# Side-chain contacts between a helical minibinder and a sand fly protein

A lone tryptophan, in a loop near the C-terminus, marked the binding site on the putative insect allergen related repeat protein from Phlebotominae. Around it, helices presented phenylalanines and aliphatic side chains, with acidic residues and serines nearby. A 66-residue minibinder was modelled against this surface. All structures and all shifts in binding described here came from prediction, not from experiment.

Target sequence: MSGKSAALLVIFSTLLTPNGILGSHLNHPKAGIGPPEPRDETKQASKLDLKQDIDDFLDLIPKEEIQNLTRKYYFGDSEVRFAYEYCQSDEFLALREKILNLPEVRDFLKYLNDSGLNLVELVNKLAGIVGPPREPLDTSEEASLEESTNPAESATHQGGVSGFVDAIVGLLPQDQILSLFFLKLETSSAFSNLIERIGSSEFERVLDFVENSRELKSLLATLHQHGIDVSKIVQSVQAFFGWGSY

Starting binder sequence: MKTEEEREREREERKEREREEAREELDKRLPEFIEAQERGDIKLIRELVREMAKYLFPLLGIPLSD

Predicted complex (target, then binder):
Amino acid sequence: MSGKSAALLVIFSTLLTPNGILGSHLNHPKAGIGPPEPRDETKQASKLDLKQDIDDFLDLIPKEEIQNLTRKYYFGDSEVRFAYEYCQSDEFLALREKILNLPEVRDFLKYLNDSGLNLVELVNKLAGIVGPPREPLDTSEEASLEESTNPAESATHQGGVSGFVDAIVGLLPQDQILSLFFLKLETSSAFSNLIERIGSSEFERVLDFVENSRELKSLLATLHQHGIDVSKIVQSVQAFFGWGSY
Amino acid sequence: MKTEEEREREREERKEREREEAREELDKRLPEFIEAQERGDIKLIRELVREMAKYLFPLLGIPLSD
């Protein structure tokens, strides 16, 4: 399992953690307070295209089923609760601050904003699906969910953060998501540009910085001490793209 | 014996070649995929998606697991 895959997962996690720190970086008074810049119609159309592109992917997510799964794991699994609490820890927030202060990351966040993607809004939508829930799953719903997600999937489950991620990934419509990805890669210049930006050498420098940081190594060690194997989580996400036995 | 700087340069060059190769393989298949989408040829769409998925991580510059 490569360290760059773990670095990417951690960068994504720090950018998508719902709290005021990320919102402050994206909605800094300079970026949001100044007089609105006049927008030409071409820029506005491009911004709307990327937002629509991302919304089309979000529309494929079975939100209610994932919300119920999140309630099950959050209230039923102490390792999962530890993971949510760790994302609010001083150690995690320190790593997040280092990442958000990288010039390359600030440039990427500005690029997303200039392309019409409201990252704060996106983070809030995702938090409504997989964020820490306030209420446990109803006993009747819990029994139905267990039969529906099915005892046949594995001997016995299904605990911990890796079990939680496996369960989420198993609910996602793989064929539809991959088909949409390749359709947009060919038909949407806004989406194609995003993919090119993620593959750029500028973004690669961010991955290298995080991969070699002592803070990432400390984070992985802390998670491992609590039974959370980030390598298994990465494998689950990679398997979603059908890379098992190619 | 190669230096660390030389090894890093070789890795970067290999990644760039793999990205370019992945883009070429996708370019060969994307027109047929678009036509299959327009015609609703579900079997061909699924076959092409499976073939193209092999090139997703190289295209993003993310190494496949070693």

Each design was made from, and compared with, the best one so far, called the template. Swaps always refer to the binder, and residues numbered above 66 always belong to the target.

## The two helices and the hydrophobic face

The first design, L30K/F33H/L56R, was computed to be unfavorable. In helix 1 of the binder, L30 had rested against target E186 and F33 against S179, F182 and L183, while L56 in helix 2 had met F181, F241 and W243. The variant could not be placed reliably, plausibly because polar and charged side chains suited this largely nonpolar surface poorly.

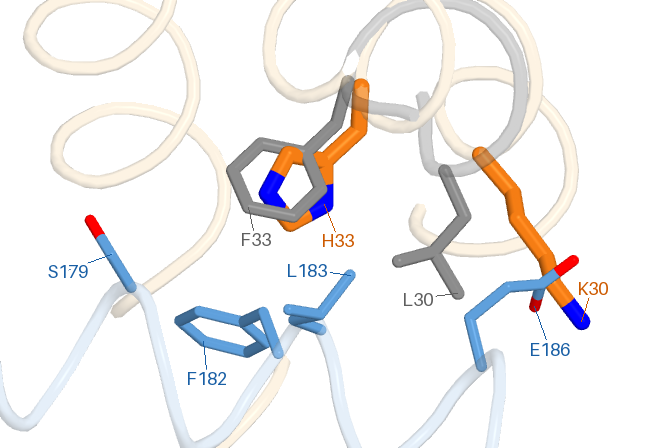
F33H and L30K laid onto the template's pose near target S179, F182, L183 and E186, with old side chains gray, new ones orange and target residues blue. The close-ups each come from a single predicted structure, whose polar contacts are dashed; the text counts only contacts that most of the models share.

With L26N/L60A/I62L, the modelled interface deteriorated. Binder L26 had touched target F182, L60 had lain against I195 and I198, and I62 had reached target L8. No dependable arrangement emerged, and the loss of nonpolar surface at positions 26 and 60 was a possible cause.

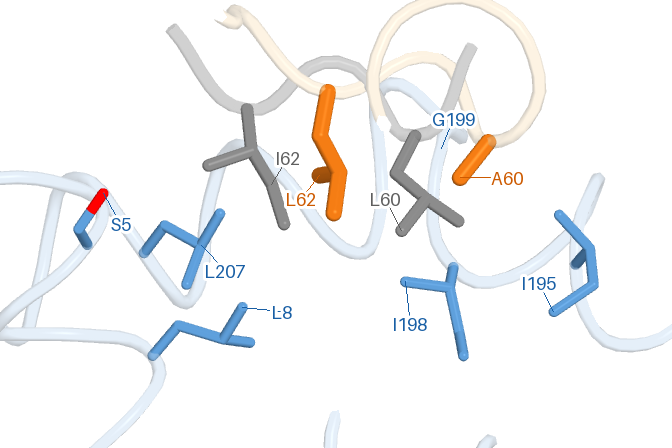
L60A and I62L beside target L8, I195 and I198.

The predicted effect of L30D/K54F/L60Y was negative. Binder K54 had only grazed W243, whereas both leucines had made steady contacts. The new contacts were unresolved, but aspartate may have repelled target E186, and tyrosine may have fitted poorly against I195 and I198.

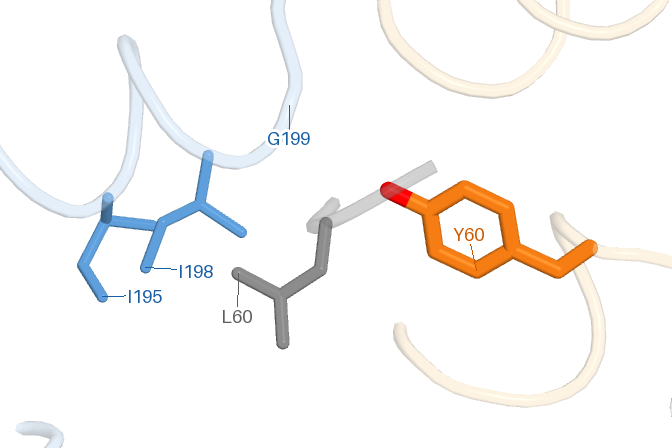
L60Y laid onto the template's pose, with target I195, I198 and G199.

V49I/F57P/L59W improved the modelled interface, and the binder shifted on the target. I49 kept the contact with target L178 and exchanged S179 for F182. Where F57 had met Q238, F241 and W243, proline lay against I195 and G199. L59 had touched L185 and I195; the larger tryptophan spread across target K4, I198, G199, E204 and L207, with a hydrogen bond to the I198 backbone and another from its own backbone to target S5.

Elsewhere, binder I34 gained L183 as F33 lost it, L56 traded F241 for F182, and K15 moved clear of the like-charged target K4. The broad indole ring may have helped, but no swap was isolated. All three passed into the new template.

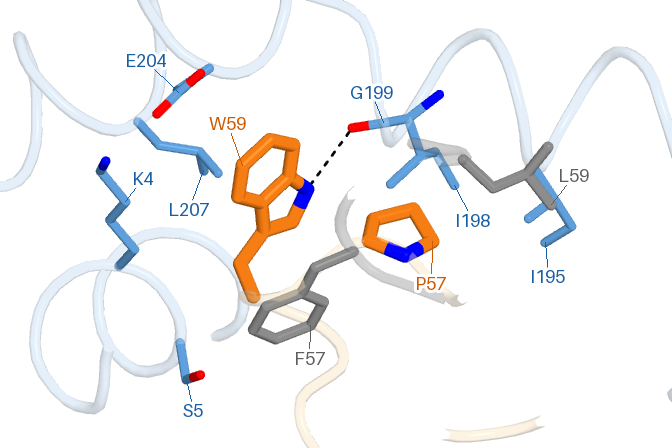
L59W and F57P, with the old binder laid onto the new pose, near target K4, S5, I195, I198, G199, E204 and L207.

F33L/R46Y had a strongly negative predicted effect and left the binder's position uncertain. F33 had covered target S179 and F182, while R46, originally paired with D175, had no steady partner in this template. Losing the aromatic ring beside F182 was therefore the readier explanation, though an unproven one.

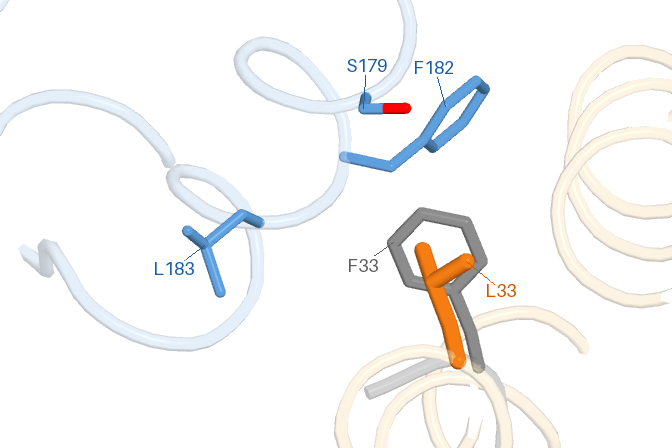
F33L beside target S179, F182 and L183.

## The end of helix 2 and the polar rim

L60F was computed to be roughly neutral. The leucine had only brushed target L8, I198 and W243, whereas phenylalanine settled against I195, I198 and W243. The position apparently had room for a ring, but closer packing brought no clear advantage, and the template kept leucine.

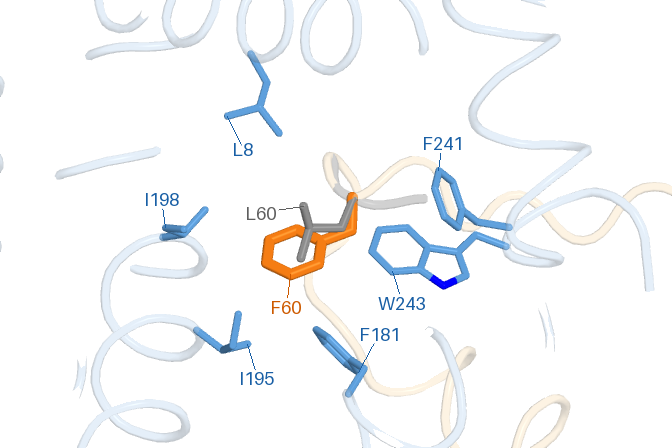
L60F among target L8, F181, I195, I198, F241 and W243.

Under W59K/I62F, the modelled interface deteriorated sharply, and no credible placement remained. Lysine probably could not reproduce the tryptophan's broad contact around target I198 and L207. The exchange of binder I62, which had lain against Q238 and W243, may also have contributed.

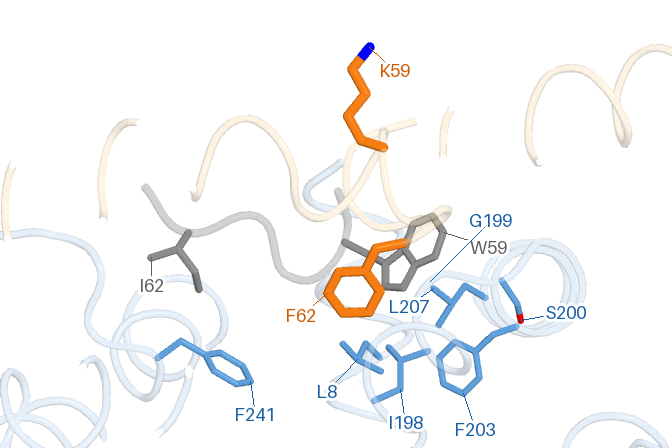
W59K and I62F laid onto the template's pose near target L8, I198, G199, L207 and F241.

R19Y/L64K was computed to be highly unfavorable. Binder R19 had merely skimmed target G199, S200 and S201, and L64 had scarcely reached G244. Such light contacts did not explain the result, and the variant gave no trustworthy structure to inspect.

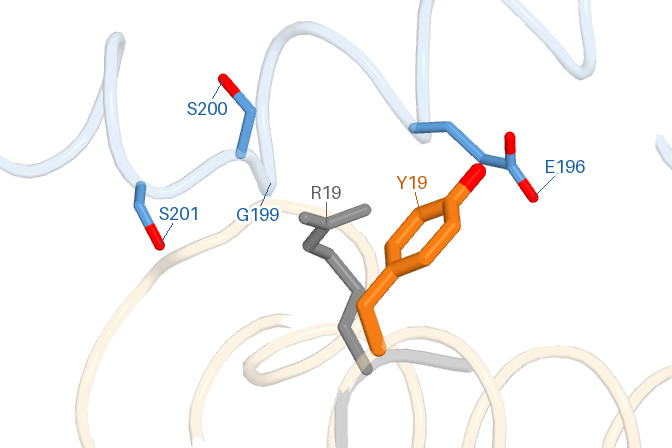
R19Y laid onto the template's pose beside target E196, G199, S200 and S201.

The single swap L56Q had a large negative predicted effect. Binder L56 had nestled among the rings of target F181, F182 and W243, and with glutamine the binder had no well-defined position. Because the two side chains are similar in size, the likely penalty was burying an amide where it could find few hydrogen-bond partners.

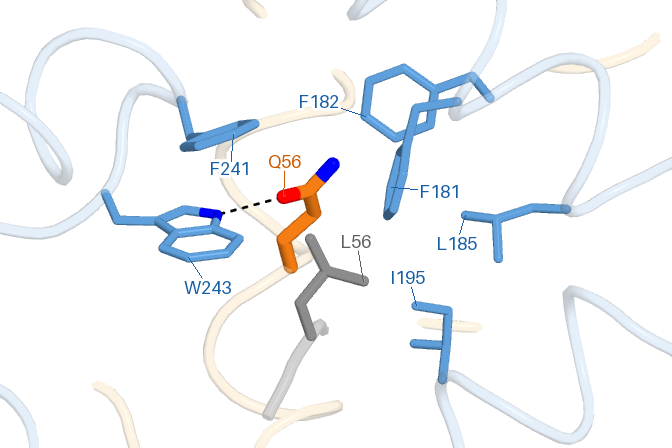
L56Q among target F181, F182, L185, I195, F241 and W243.

R19T/M52W/A53E caused a steep deterioration of the modelled interface. Binder M52 had leaned on target F182 and A53 on W243, with R19 at the rim. A bulky indole or a carboxylate could have disturbed the aromatic patch, but without a reliable structure neither could be singled out.

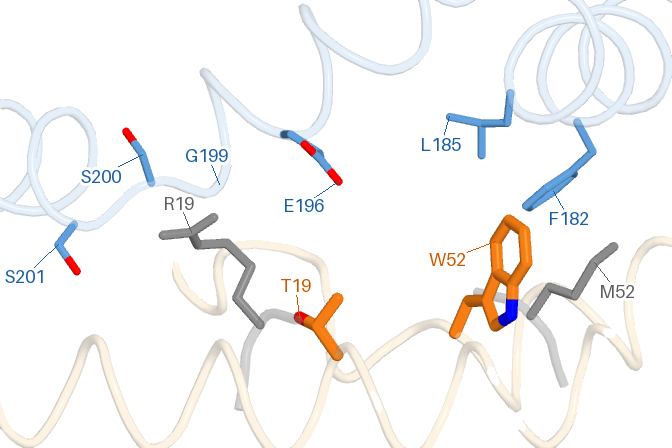
R19T and M52W laid onto the template's pose near target F182, L185, E196 and G199.

For R19K/L26M, the predicted effect was strongly negative. Lysine preserved the charge near target G199, and methionine preserved the nonpolar character that L26 had offered F182, yet the binder could no longer be located with confidence. Side-chain shape may have mattered, although the old contacts did not account for so large a loss.

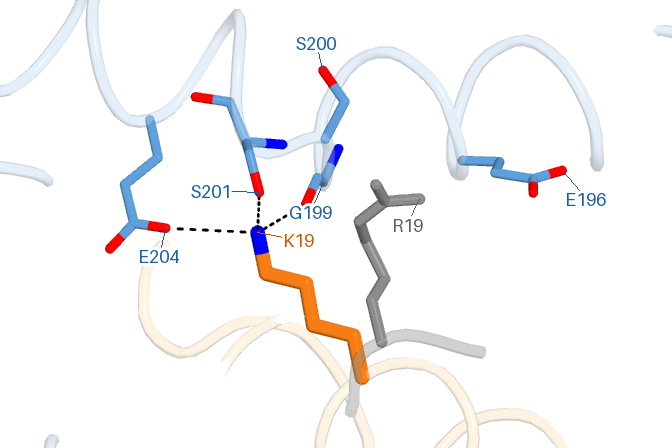
R19K beside target E196, G199, S200, S201 and E204.

## The binder's loop and helix 1

I62L left the modelled interface about as good as before. Isoleucine had touched target Q238 and W243, and leucine met F241 instead. The loop seemed able to trade one packing partner for another, and the template retained isoleucine.

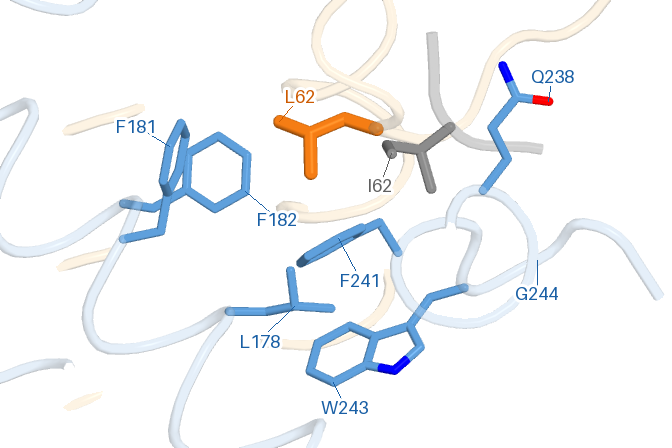
I62L near target Q238, F241, W243 and G244.

R19S/L26F/R46S proved highly unfavorable in the computation. It removed two arginines that had little or no steady target contact and enlarged binder L26 beside target F182. Crowding was possible, as was weaker attraction to the acidic residues around the site, but the variant's geometry was too uncertain to tell.

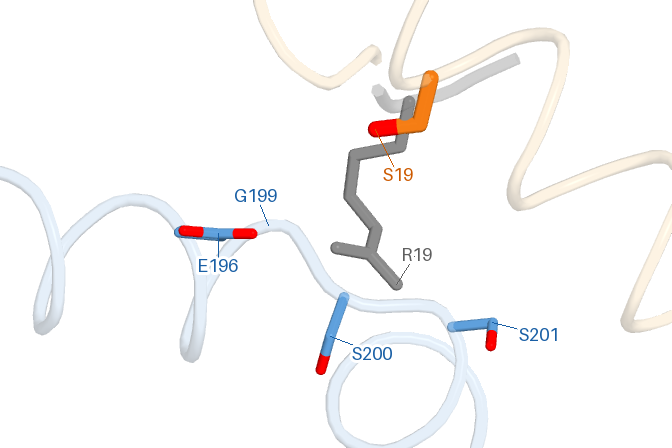
R19S beside target E196, G199, S200 and S201.

The predicted effect of I34V/R50Q was positive. Binder I34 had contacted target L183 and E186; the shorter valine kept only E186, while neighboring F33 regained L183. Neither arginine nor glutamine at position 50 had a lasting partner. Trimming residue 34 may have let the F33 ring settle, but the swaps were not separated, and both entered the template.

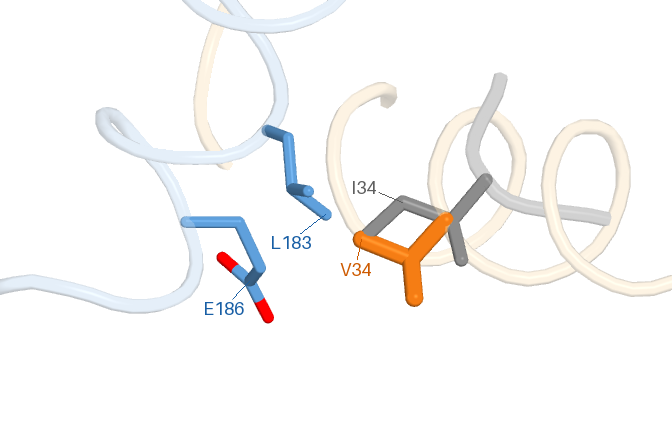
I34V beside target L183 and E186.

## The aromatic patch

A53L was computed to be favorable. In the template, alanine had only just reached target F182. Leucine packed against L178, F182 and F241, and its backbone formed a hydrogen bond to W243, suggesting that it filled an underused hydrophobic space. The binder also shifted: I49 gained S179, W59 gained L185, P57 exchanged G199 for W243, and R23 lost its packing and salt bridge with E196. This design became the template.

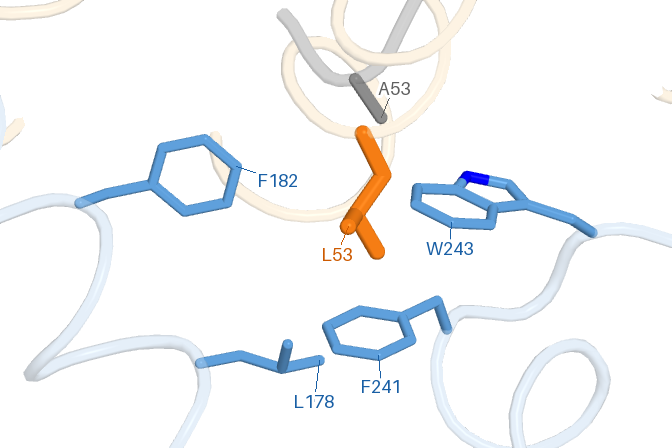
A53L among target L178, F182, F241 and W243.

With K15R/L56K/L64Y, the modelled interface deteriorated greatly. Binder K15 had formed a salt bridge with E204 while again lying near target K4, and L64 had rested on W243. The new contacts could not be established, but a charge in place of L56, among F181, F182 and W243, was a likely liability given the result with glutamine.

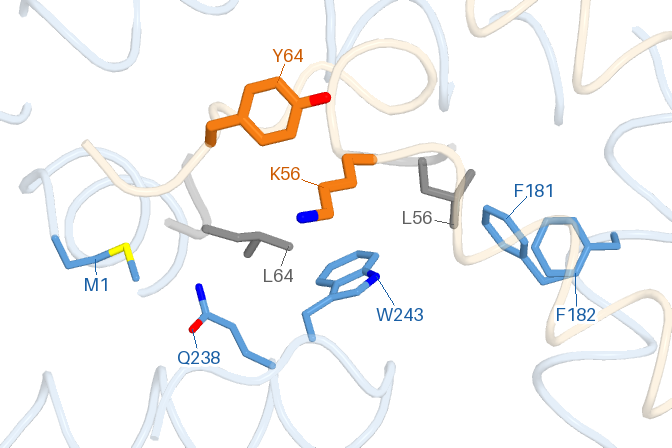
L56K and L64Y laid onto the template's pose near target F181, F182, Q238 and W243.

R19N/F33I/L56Y had a severely negative predicted effect and yielded no convincing complex. Binder R19 had by then acquired a hydrogen bond to the target G199 backbone and a salt bridge with E204, which neutral asparagine could not fully replace. Isoleucine removed the ring facing S179, F182 and L183, and tyrosine added bulk and a hydroxyl at position 56. Any of these could have contributed.

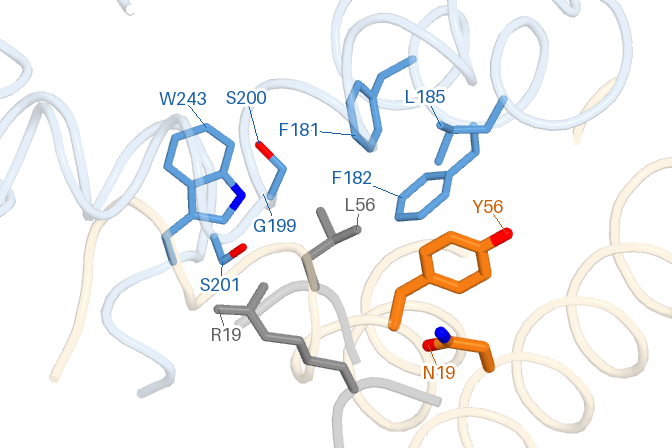
L56Y and R19N near target F181, F182, G199, S201 and W243.

## What the site asked of a binder

The best design overall carried I34V/V49I/R50Q/A53L/F57P/L59W. It was computed to be far more favorable than the start, and its interface was predicted with confidence.

Its sequence: MKTEEEREREREERKEREREEAREELDKRLPEFVEAQERGDIKLIRELIQEMLKYLPPWLGIPLSD

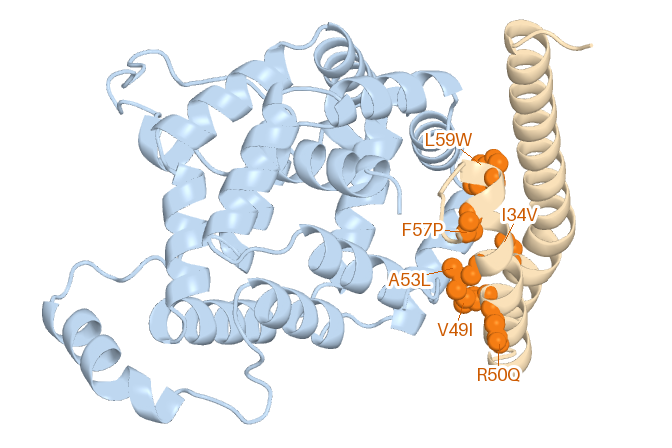
The whole final complex, with the target pale blue, the binder pale orange and side chains that differ from the start as orange spheres.

The predictions favored a continuous nonpolar surface over target L178, F181, F182, F241 and W243. The clearest evidence was for leucine at binder positions 53 and 56, each examined by a single swap. L30, F33, I49 and M52 also surrounded F182, with a compact V34 beside L183 and E186. P57 and W59 were supported only as part of a joint swap, and their partners depended on the pose: P57 ended against W243, and W59 against L185, I195 and E196. At the rim, basic side chains met target acids, with binder K15 and R19 paired to E204 and R46 to D175.

Position 60 tolerated phenylalanine and position 62 leucine, without predicted gain. The predictions argued most directly against a polar side chain at position 56. They also disfavored every design that replaced binder R19, L26, L30, F33 or W59, although those swaps always came with others and their individual costs remained unknown.